# Editing a nanobody against an acyl carrier protein

The nanobody covers a largely helical surface of an acyl carrier protein from Pseudomonadota, where exposed aliphatic side chains lie among polar and charged ones. All structures and binding effects described here are computed, not measured.

Target sequence: MSESDRLVPKLVSLLEDFTQDWDRDSEAPMTRDTKLLADLGFESIDIIQLLVAIEQDITHKKVPFDQLLMSKGRYVDDLSIGQIADFLAQHTA

Starting nanobody: DVQLVESGGGLVQPGGSLRLSCAASESISDIRFLAWYRQGPGEQRELVAVILEGGITLYADSVKGRFTISRDNAKNMVYLLMSNLRPEDTAVYYCNRVDGGPWGQGTQVTVSS

The two are predicted to dock like this:
């Protein structure tokens, strides 16, 4: 089991807490393919609060999140749980 | 602790502009997430704009296209340029680190005719 695969459940748990009071359809479980803006109803600025929460609760160290938010020379339009997990695995091992 | 002091607030008419300043007591070059927050009467403090160490900026939907956050690491300053101001922008504005830190006194912005 890859480090990225081990991170997905942790991210799902954090996101469930983060969004527990949001008006969203939670019938489908969160997966690696779940997108923050499109599927979970994040505003762009909510991403920053999530990233701080990830450092506090999951990695317990600074992560270069500017590299996550700026992929392939441009700002990302959205992020999936899997993209976050893969990125964290690369920067926490 | 970095002390952050807000200034530049005032009374302005709807449609007007203001530039808020945030002076840091020491270098901000290594602070990854600097932000402006605001708090209206009886409301919770809300995050309105963030600038990352690498220069990426993010905005609340309510201010997107009207507000611009910037930082000048050489002067240890963070700025918020507010344009096309509306009465609902009336609040005390605060500058702080997103990952925690002491709150300043804030600077009052009042948008009224």
């Amino acid at each position: 089991m890859s480090e990225s695969d081990r991170l997905v459940p942790k991210l799902v748990s954090l996101l469930e807490d983060f969004t527990q009071d949001w008006d969203r359809d939670s019938e489908a479980p969160m997966t690696r393919d779940t997108k923050l803006l499109a599927d979970l109803g994040f505003e762009s600025i909510d991403i920053i609060q999530l990233l701080v929460a990830i450092e506090q609760d999951i990695t317990h160290k600074k992560v270069p999140f500017d590299q996550l938010l700026m992929s392939k020379g441009r700002y990302v339009d959205d992020l999936s749980i899997g993209q976050i997990a893969d990125f964290l695995a690369q920067h926490t091992a | 602790d970095v002390q952050l002091v807000e200034s530049g607030g005032g009374l302005v008419q709807p449609g007007g502009s203001l530039r808020l300043s945030c002076a840091a007591s020491e270098s901000i070059s290594d602070i990854r997430f600097l932000a402006w927050y605001r708090q209206g009467p009886g409301e919770q403090r809300e995050l309105v704009a963030v600038i990352l160490e690498g220069g990426i900026t993010l905005y609340a939907d309510s201010v997107k296209g009207r507000f611009t956050i910037s930082r000048d690491n050489a002067k240890n300053m963070v700025y918020l340029l507010m344009s096309n101001l509306r009465p609902e922008d009336t609040a005390v504005y605060y500058c702080n680190r997103v990952d925690g830190g002491p709150w300043g006194q804030g600077t009052q912005v009042t948008v009224s005719s």

Numbering is sequential along each chain and follows no antibody scheme. Initially, binder F33, L47, V50, L58 and V98 cover the patch formed by target I45, I48 and V52. Each mutant is made from, and compared with, the best design so far, called the parent.

## D to F at position 99

Binder D99, in CDR3, only grazes target V52. Phenylalanine is modeled in its place and appears to impair binding severely. The complex has no reliable predicted arrangement, so contacts cannot explain the loss. The parent stays.

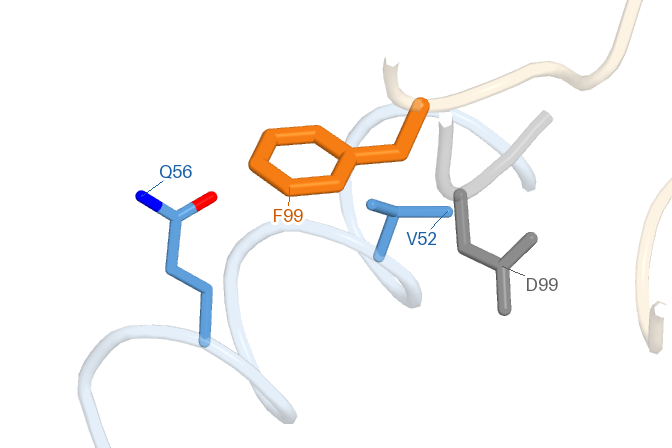
D to F at position 99 near target V52 and Q56, with the old side chain gray, the new one orange and target residues blue. The close-ups each come from a single predicted structure, whose polar contacts are dashed; only those that persist from model to model count as bonds in the text.

## L to M at position 52 and L to F at position 58

In CDR2, L52 lightly touches target I48 and L69, while L58 rests against target I45 and I48. With methionine and phenylalanine respectively, the computed verdict is beneficial, and this mutant becomes the parent. M52 meets target D66 and L69, and F58 spans target S44, I45, I48 and L69. Fuller packing probably helps, though this mutant cannot separate the edits.

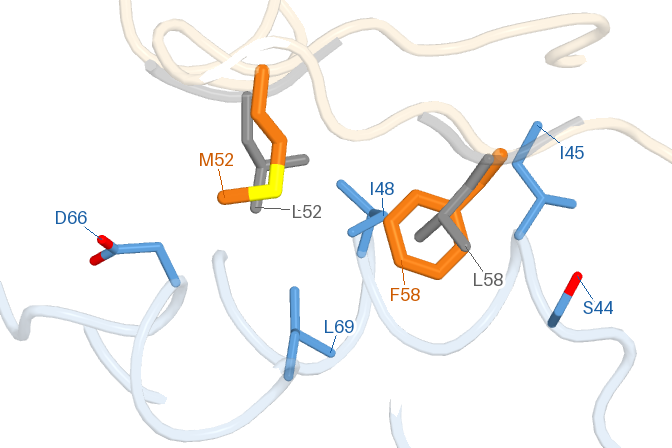
L to M at position 52 and L to F at position 58, with target S44, I45, I48, D66 and L69.

## Y to R at position 59 and D to Y at position 99

Y59 in CDR2 skims target S44 and I45, and binder D99 skims target V52. Arginine and tyrosine together decrease predicted affinity and are discarded. R59 brushes target I45, while Y99 lies against target V52 and Q56. Binder V98 loses target I48, suggesting that the new contacts cost existing packing.

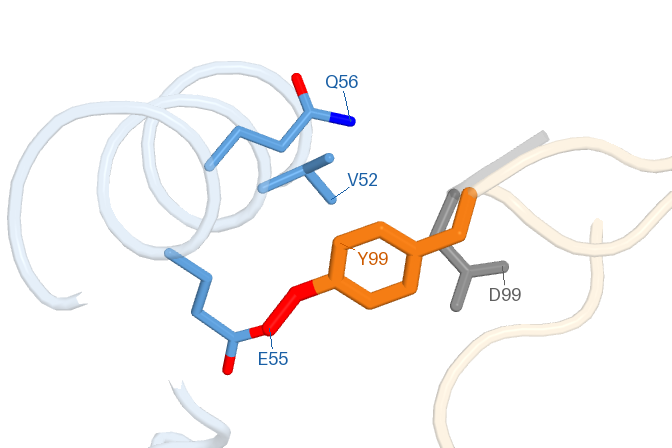
D to Y at position 99, with target V52, E55 and Q56.

## I to L at position 56 and F to V at position 58

I56 in CDR2 contacts target D66, M70 and Y75, and binder F58 covers target S44, I45, I48 and L69. Should the binder carry leucine and valine here, its affinity is expected to hold steady, so the parent stays. L56 keeps only Y75, V58 misses L69, and binder M52 loses target D66. The thinner contacts do not explain the unchanged outcome.

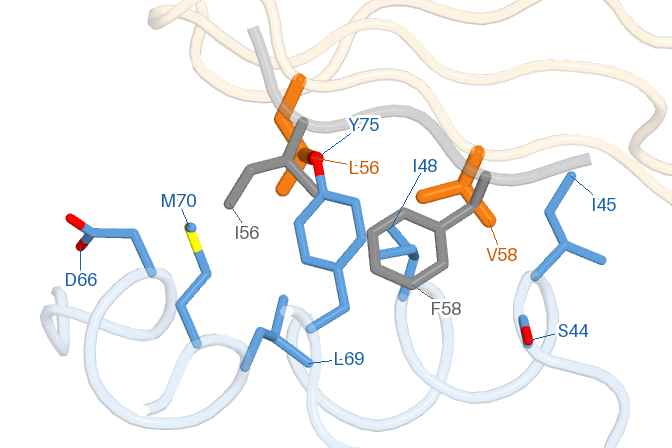
I to L at position 56 and F to V at position 58, with target S44, I45, I48, D66, L69, M70 and Y75.

## D to Y at position 99

Tyrosine alone now replaces binder D99, at the fringe of target V52. In the model it appears to impair binding, and it is dropped. Y99 reaches target V52, A53 and Q56, but binder M52 loses target L69. A bulky ring here may disturb how the rest of the nanobody sits.

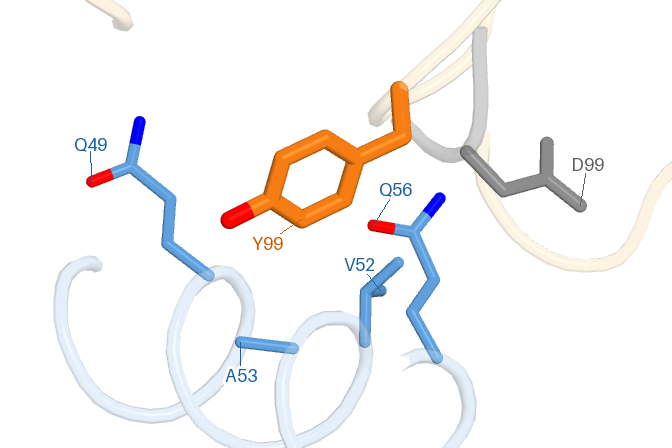
D to Y at position 99, with target Q49, V52, A53 and Q56.

## Y to H at position 59

Binder Y59 has only glancing contact with target S44 and I45. Histidine is computed to be inconsequential and is not kept. H59 still grazes I45, consistent with a peripheral position that contributes little.

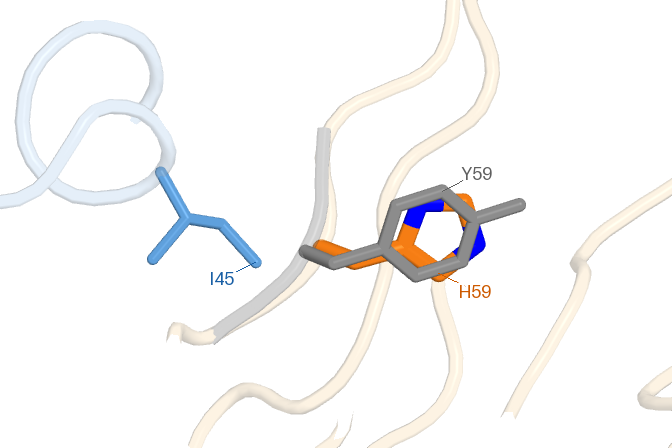
Y to H at position 59, with target I45.

## F to P at position 33

F33 in CDR1 lies on target I48 and V52. Changing it to proline lowers predicted affinity, so phenylalanine stays. P33 retains only I48, and binder M52 loses target D66 and L69. Proline probably covers too little of the hydrophobic patch and may also reshape the loop.

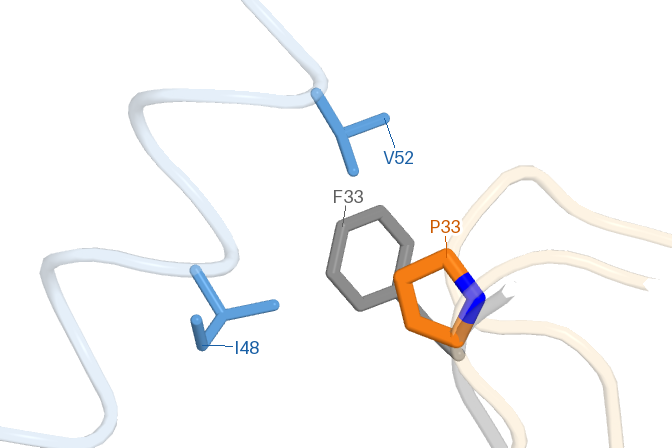
F to P at position 33, with target I48 and V52.

## R to E at position 32

R32 in CDR1 forms a salt bridge with target E55 and hydrogen-bonds to the backbone of target V63, while lying against the like-charged target K62. With glutamate here, affinity is expected to rise, and this mutant becomes the parent.

E32 still touches K62, although it now sits near the like-charged E55. Binder D30 gains a backbone hydrogen bond to K62, binder E53 forms a salt bridge with it, and binder M52 reaches target F65. Removing the positive charge plausibly lets the lysine settle among these CDR1 and CDR2 residues, outweighing the lost arginine bonds.

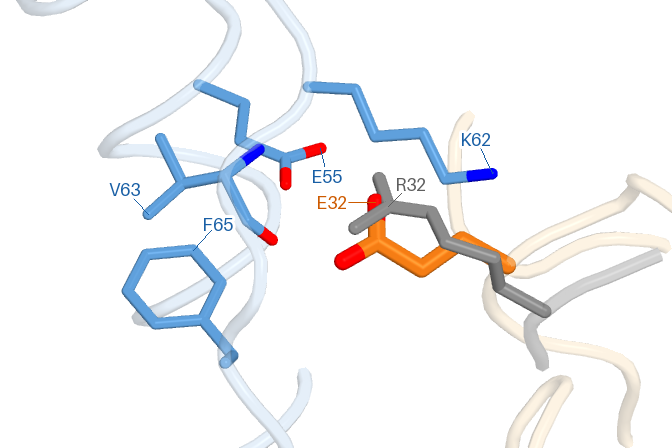
R to E at position 32, with target E55, K62, V63 and F65.

## T to G at position 57

T57 in CDR2 makes a backbone hydrogen bond to target Y75. The predicted verdict on glycine is detrimental, and threonine stays. G57 has no persistent contact, binder M52 loses target F65, and binder I56 loses target D66. Glycine's flexibility may loosen the whole segment.

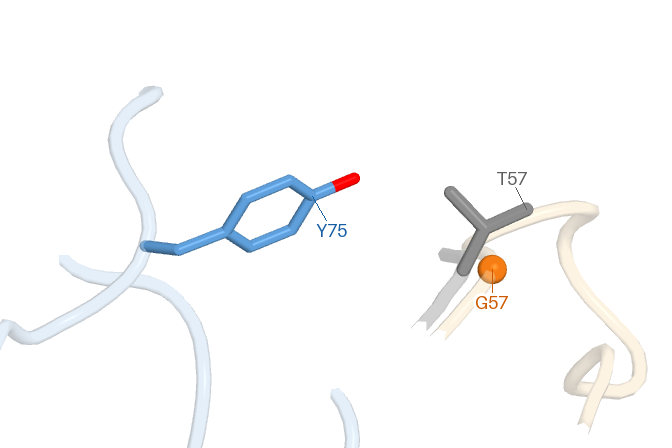
T to G at position 57, with target Y75.

## E to V at position 32

Binder E32 rests against target K62, near target E55. Valine sharply decreases predicted affinity and is rejected. V32 makes no lasting contact, the bonds from binder D30 and E53 to K62 vanish, and binder M52 leaves target F65. K62 now lies near the positive binder R97. A short, nonpolar side chain seems unable to support the lysine's polar surroundings.

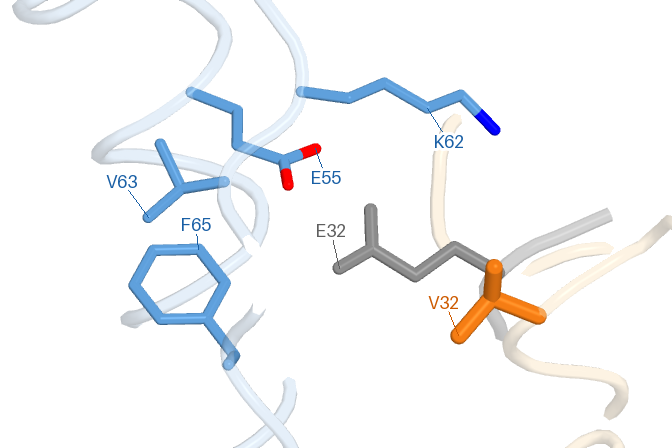
E to V at position 32, with target E55, K62, V63 and F65.

## E to Q at position 32

Glutamine keeps the shape of binder E32, beside target K62 and E55, but removes its charge. Should the binder carry it, predicted affinity holds steady, and the parent is retained. Q32 touches K62 and hydrogen-bonds to E55. Negative charge therefore looks dispensable here, provided the side chain is similarly shaped and polar.

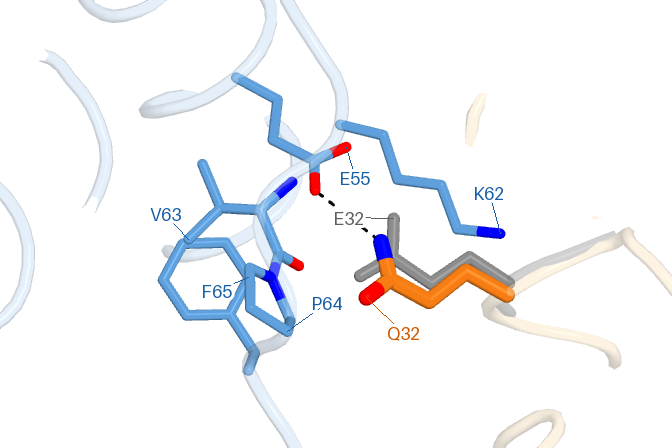
E to Q at position 32, with target E55, K62, V63, P64 and F65.

## F to D at position 58

Binder F58 covers target S44, I45, I48 and L69. Aspartate, modeled here, appears to weaken binding and is discarded. D58 hydrogen-bonds to target S44 and Y75 but abandons the three aliphatic residues. Binder T57 also loses target Y75, and binder V98 loses target I48. The new polar bonds apparently cannot replace hydrophobic coverage.

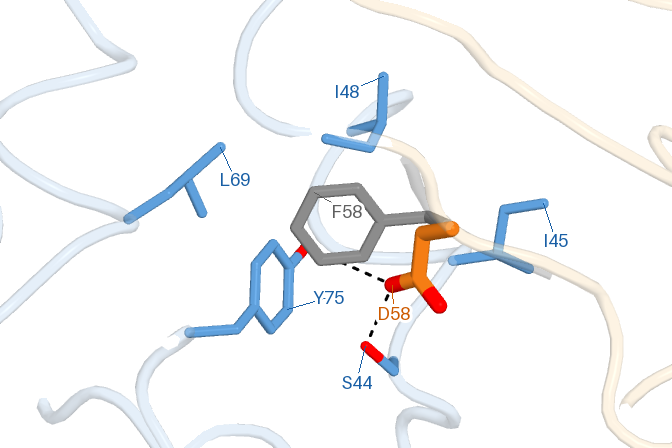
F to D at position 58, with target S44, I45, I48, L69 and Y75.

## F to L at position 58

This edit returns binder F58, over target S44, I45, I48 and L69, to the original leucine. The computed effect is negligible, and F58 stays. L58 keeps all but L69, so an aromatic ring seems unnecessary. This hints that M52 drove the earlier paired gain, although the parent has since changed.

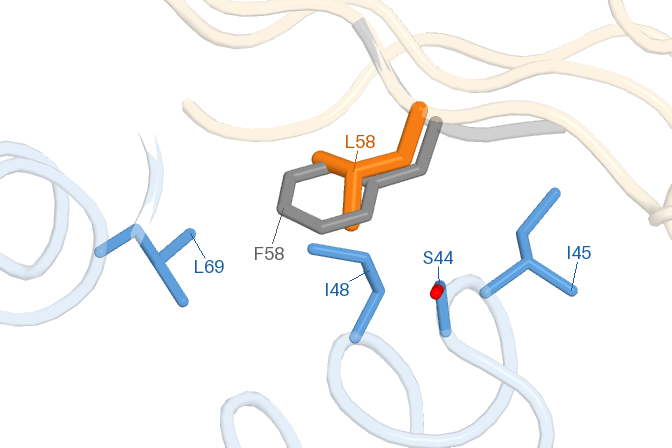
F to L at position 58, with target S44, I45, I48 and L69.

## E to I at position 32

Isoleucine replaces binder E32, the neighbor of target K62 and E55. The change greatly reduces predicted affinity and is dropped. I32 scarcely reaches K62, binder D30 and E53 lose their bonds to it, and binder M52 loses target F65. As with valine, a branched hydrocarbon seems ill suited to this charged site.

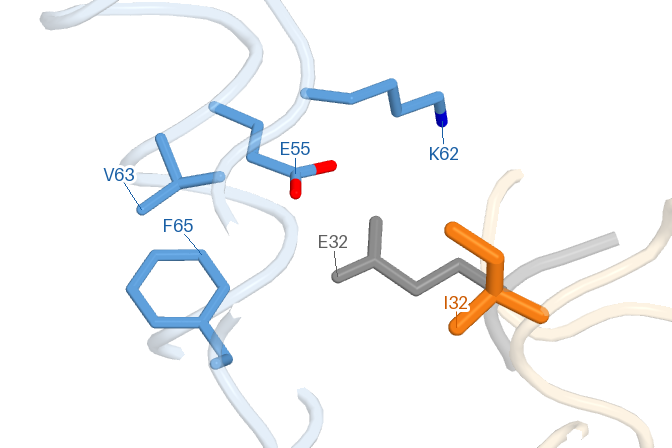
E to I at position 32, with target E55, K62, V63 and F65.

## D to N at position 99

In the current parent, D99 makes a backbone hydrogen bond to target Q56. With asparagine, affinity is expected to stay level, so aspartate remains. N99 leans on target V52, while binder V98 loses target I48. Small size and polarity may matter more here than negative charge.

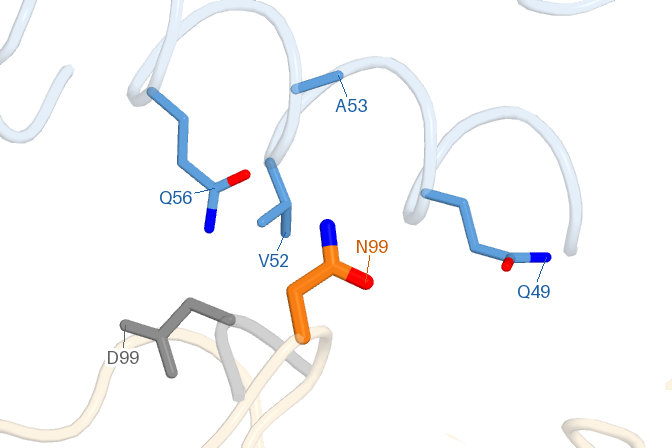
D to N at position 99, with target Q49, V52, A53 and Q56.

## E to Y at position 32

Binder E32, against target K62 and near target E55, becomes tyrosine. Modeled binding is severely impaired, and glutamate stays. Y32 hydrogen-bonds to target D66, including its backbone, but binder D30 and E53 again release K62, and binder M52 loses target F65. The new bonds probably cannot repay the loss of that network.

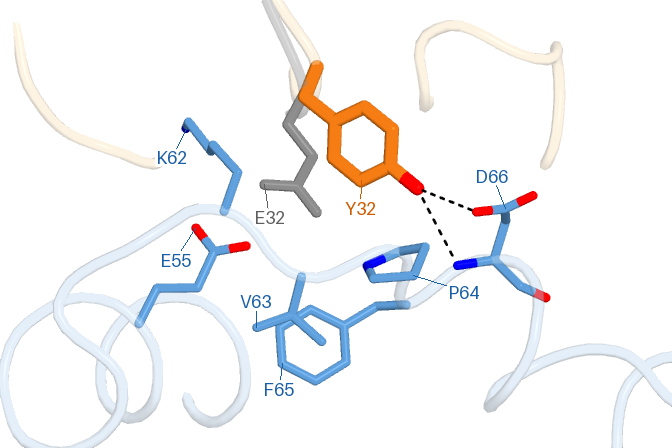
E to Y at position 32, with target E55, K62, V63, P64, F65 and D66.

## E to N at position 53

E53 in CDR2 forms a salt bridge with target K62. Asparagine is computed to be detrimental and is not kept. N53 finds no stable partner, binder E32 loses K62, and binder M52 loses target F65. The salt bridge likely helps organize the neighboring contacts.

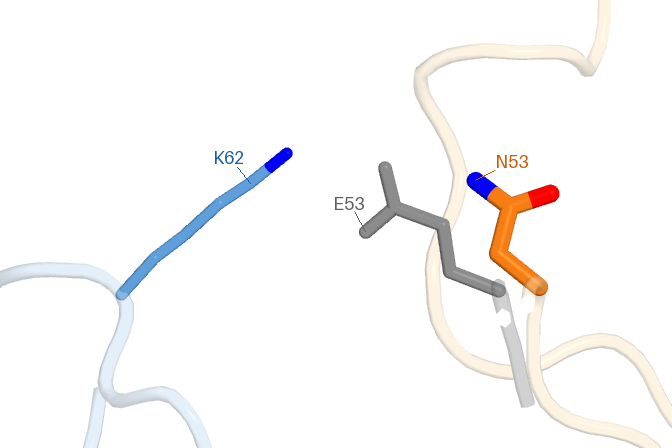
E to N at position 53, with target K62.

## T to L at position 57 and D to K at position 99

Binder T57 and D99 make backbone hydrogen bonds to target Y75 and Q56, respectively. Leucine and lysine together cut predicted affinity steeply, and the parent stands. The nanobody cannot be placed reliably, so the loss cannot be traced to particular contacts or to either edit.

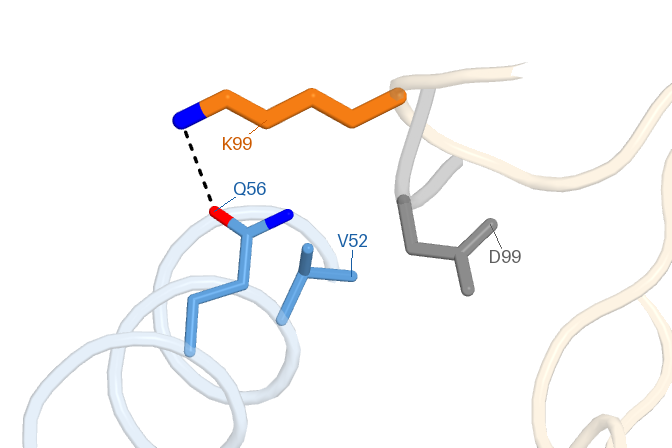
D to K at position 99, with target V52 and Q56.

## I to L at position 56

Binder I56 sits against target D66, M70 and Y75. Should the binder carry leucine here, its affinity is predicted to rise, and the edit is kept. L56 touches the same residues, while binder F58 gains target Y75. Leucine's different branching may let both side chains fit around that tyrosine, which could explain why no gain appears when it is paired with V58.

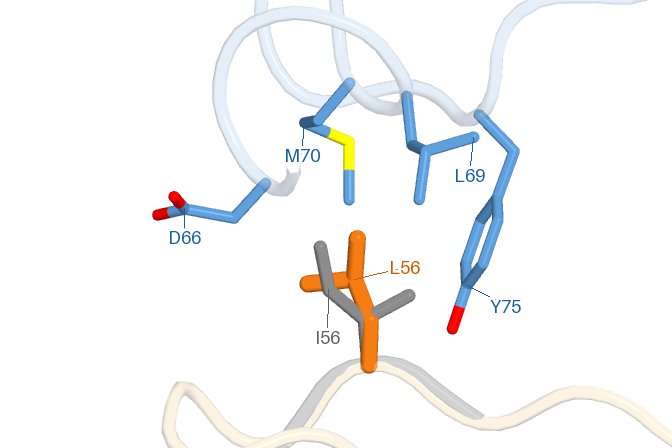
I to L at position 56, with target D66, L69, M70 and Y75.

## The resulting design and the target's preferences

This last mutant is the best overall, carrying E32, M52, L56 and F58. Its interface is confidently modeled, and its predicted binding is far better than that of the starting nanobody.

Final sequence: DVQLVESGGGLVQPGGSLRLSCAASESISDIEFLAWYRQGPGEQRELVAVIMEGGLTFYADSVKGRFTISRDNAKNMVYLLMSNLRPEDTAVYYCNRVDGGPWGQGTQVTVSS

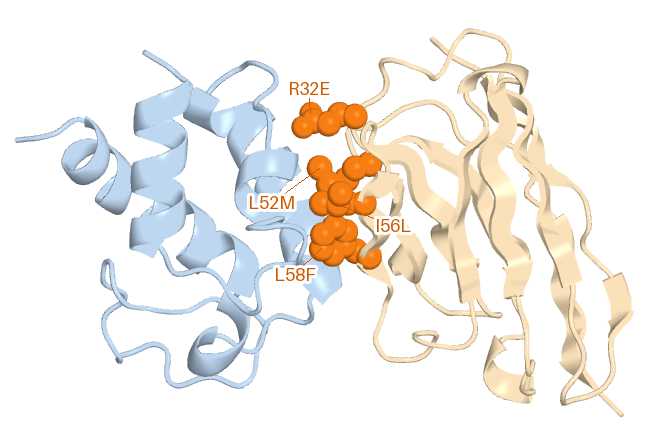
The whole final complex, with the target pale blue, the binder pale orange and side chains that differ from the start as orange spheres.

The predictions favor hydrophobic coverage of target I45, I48 and V52, supplied by binder F33, L47, V50, F58 and V98. Leucine is tolerated at position 58 alongside I56, whereas aspartate there and proline at position 33 are disfavored. Next to this patch, binder M52 and L56 provide nonpolar packing across target F65, D66, L69, M70 and Y75, with threonine preferred to glycine at position 57.

Around target K62, the models favor glutamate at binder position 53 and glutamate or glutamine at position 32, where arginine does less well and valine, isoleucine and tyrosine do far worse. Binder position 99 fares best with aspartate or asparagine, and aromatic rings there are best avoided. Overall, the predictions favor edits that preserve both the hydrophobic coverage and the polar network around K62.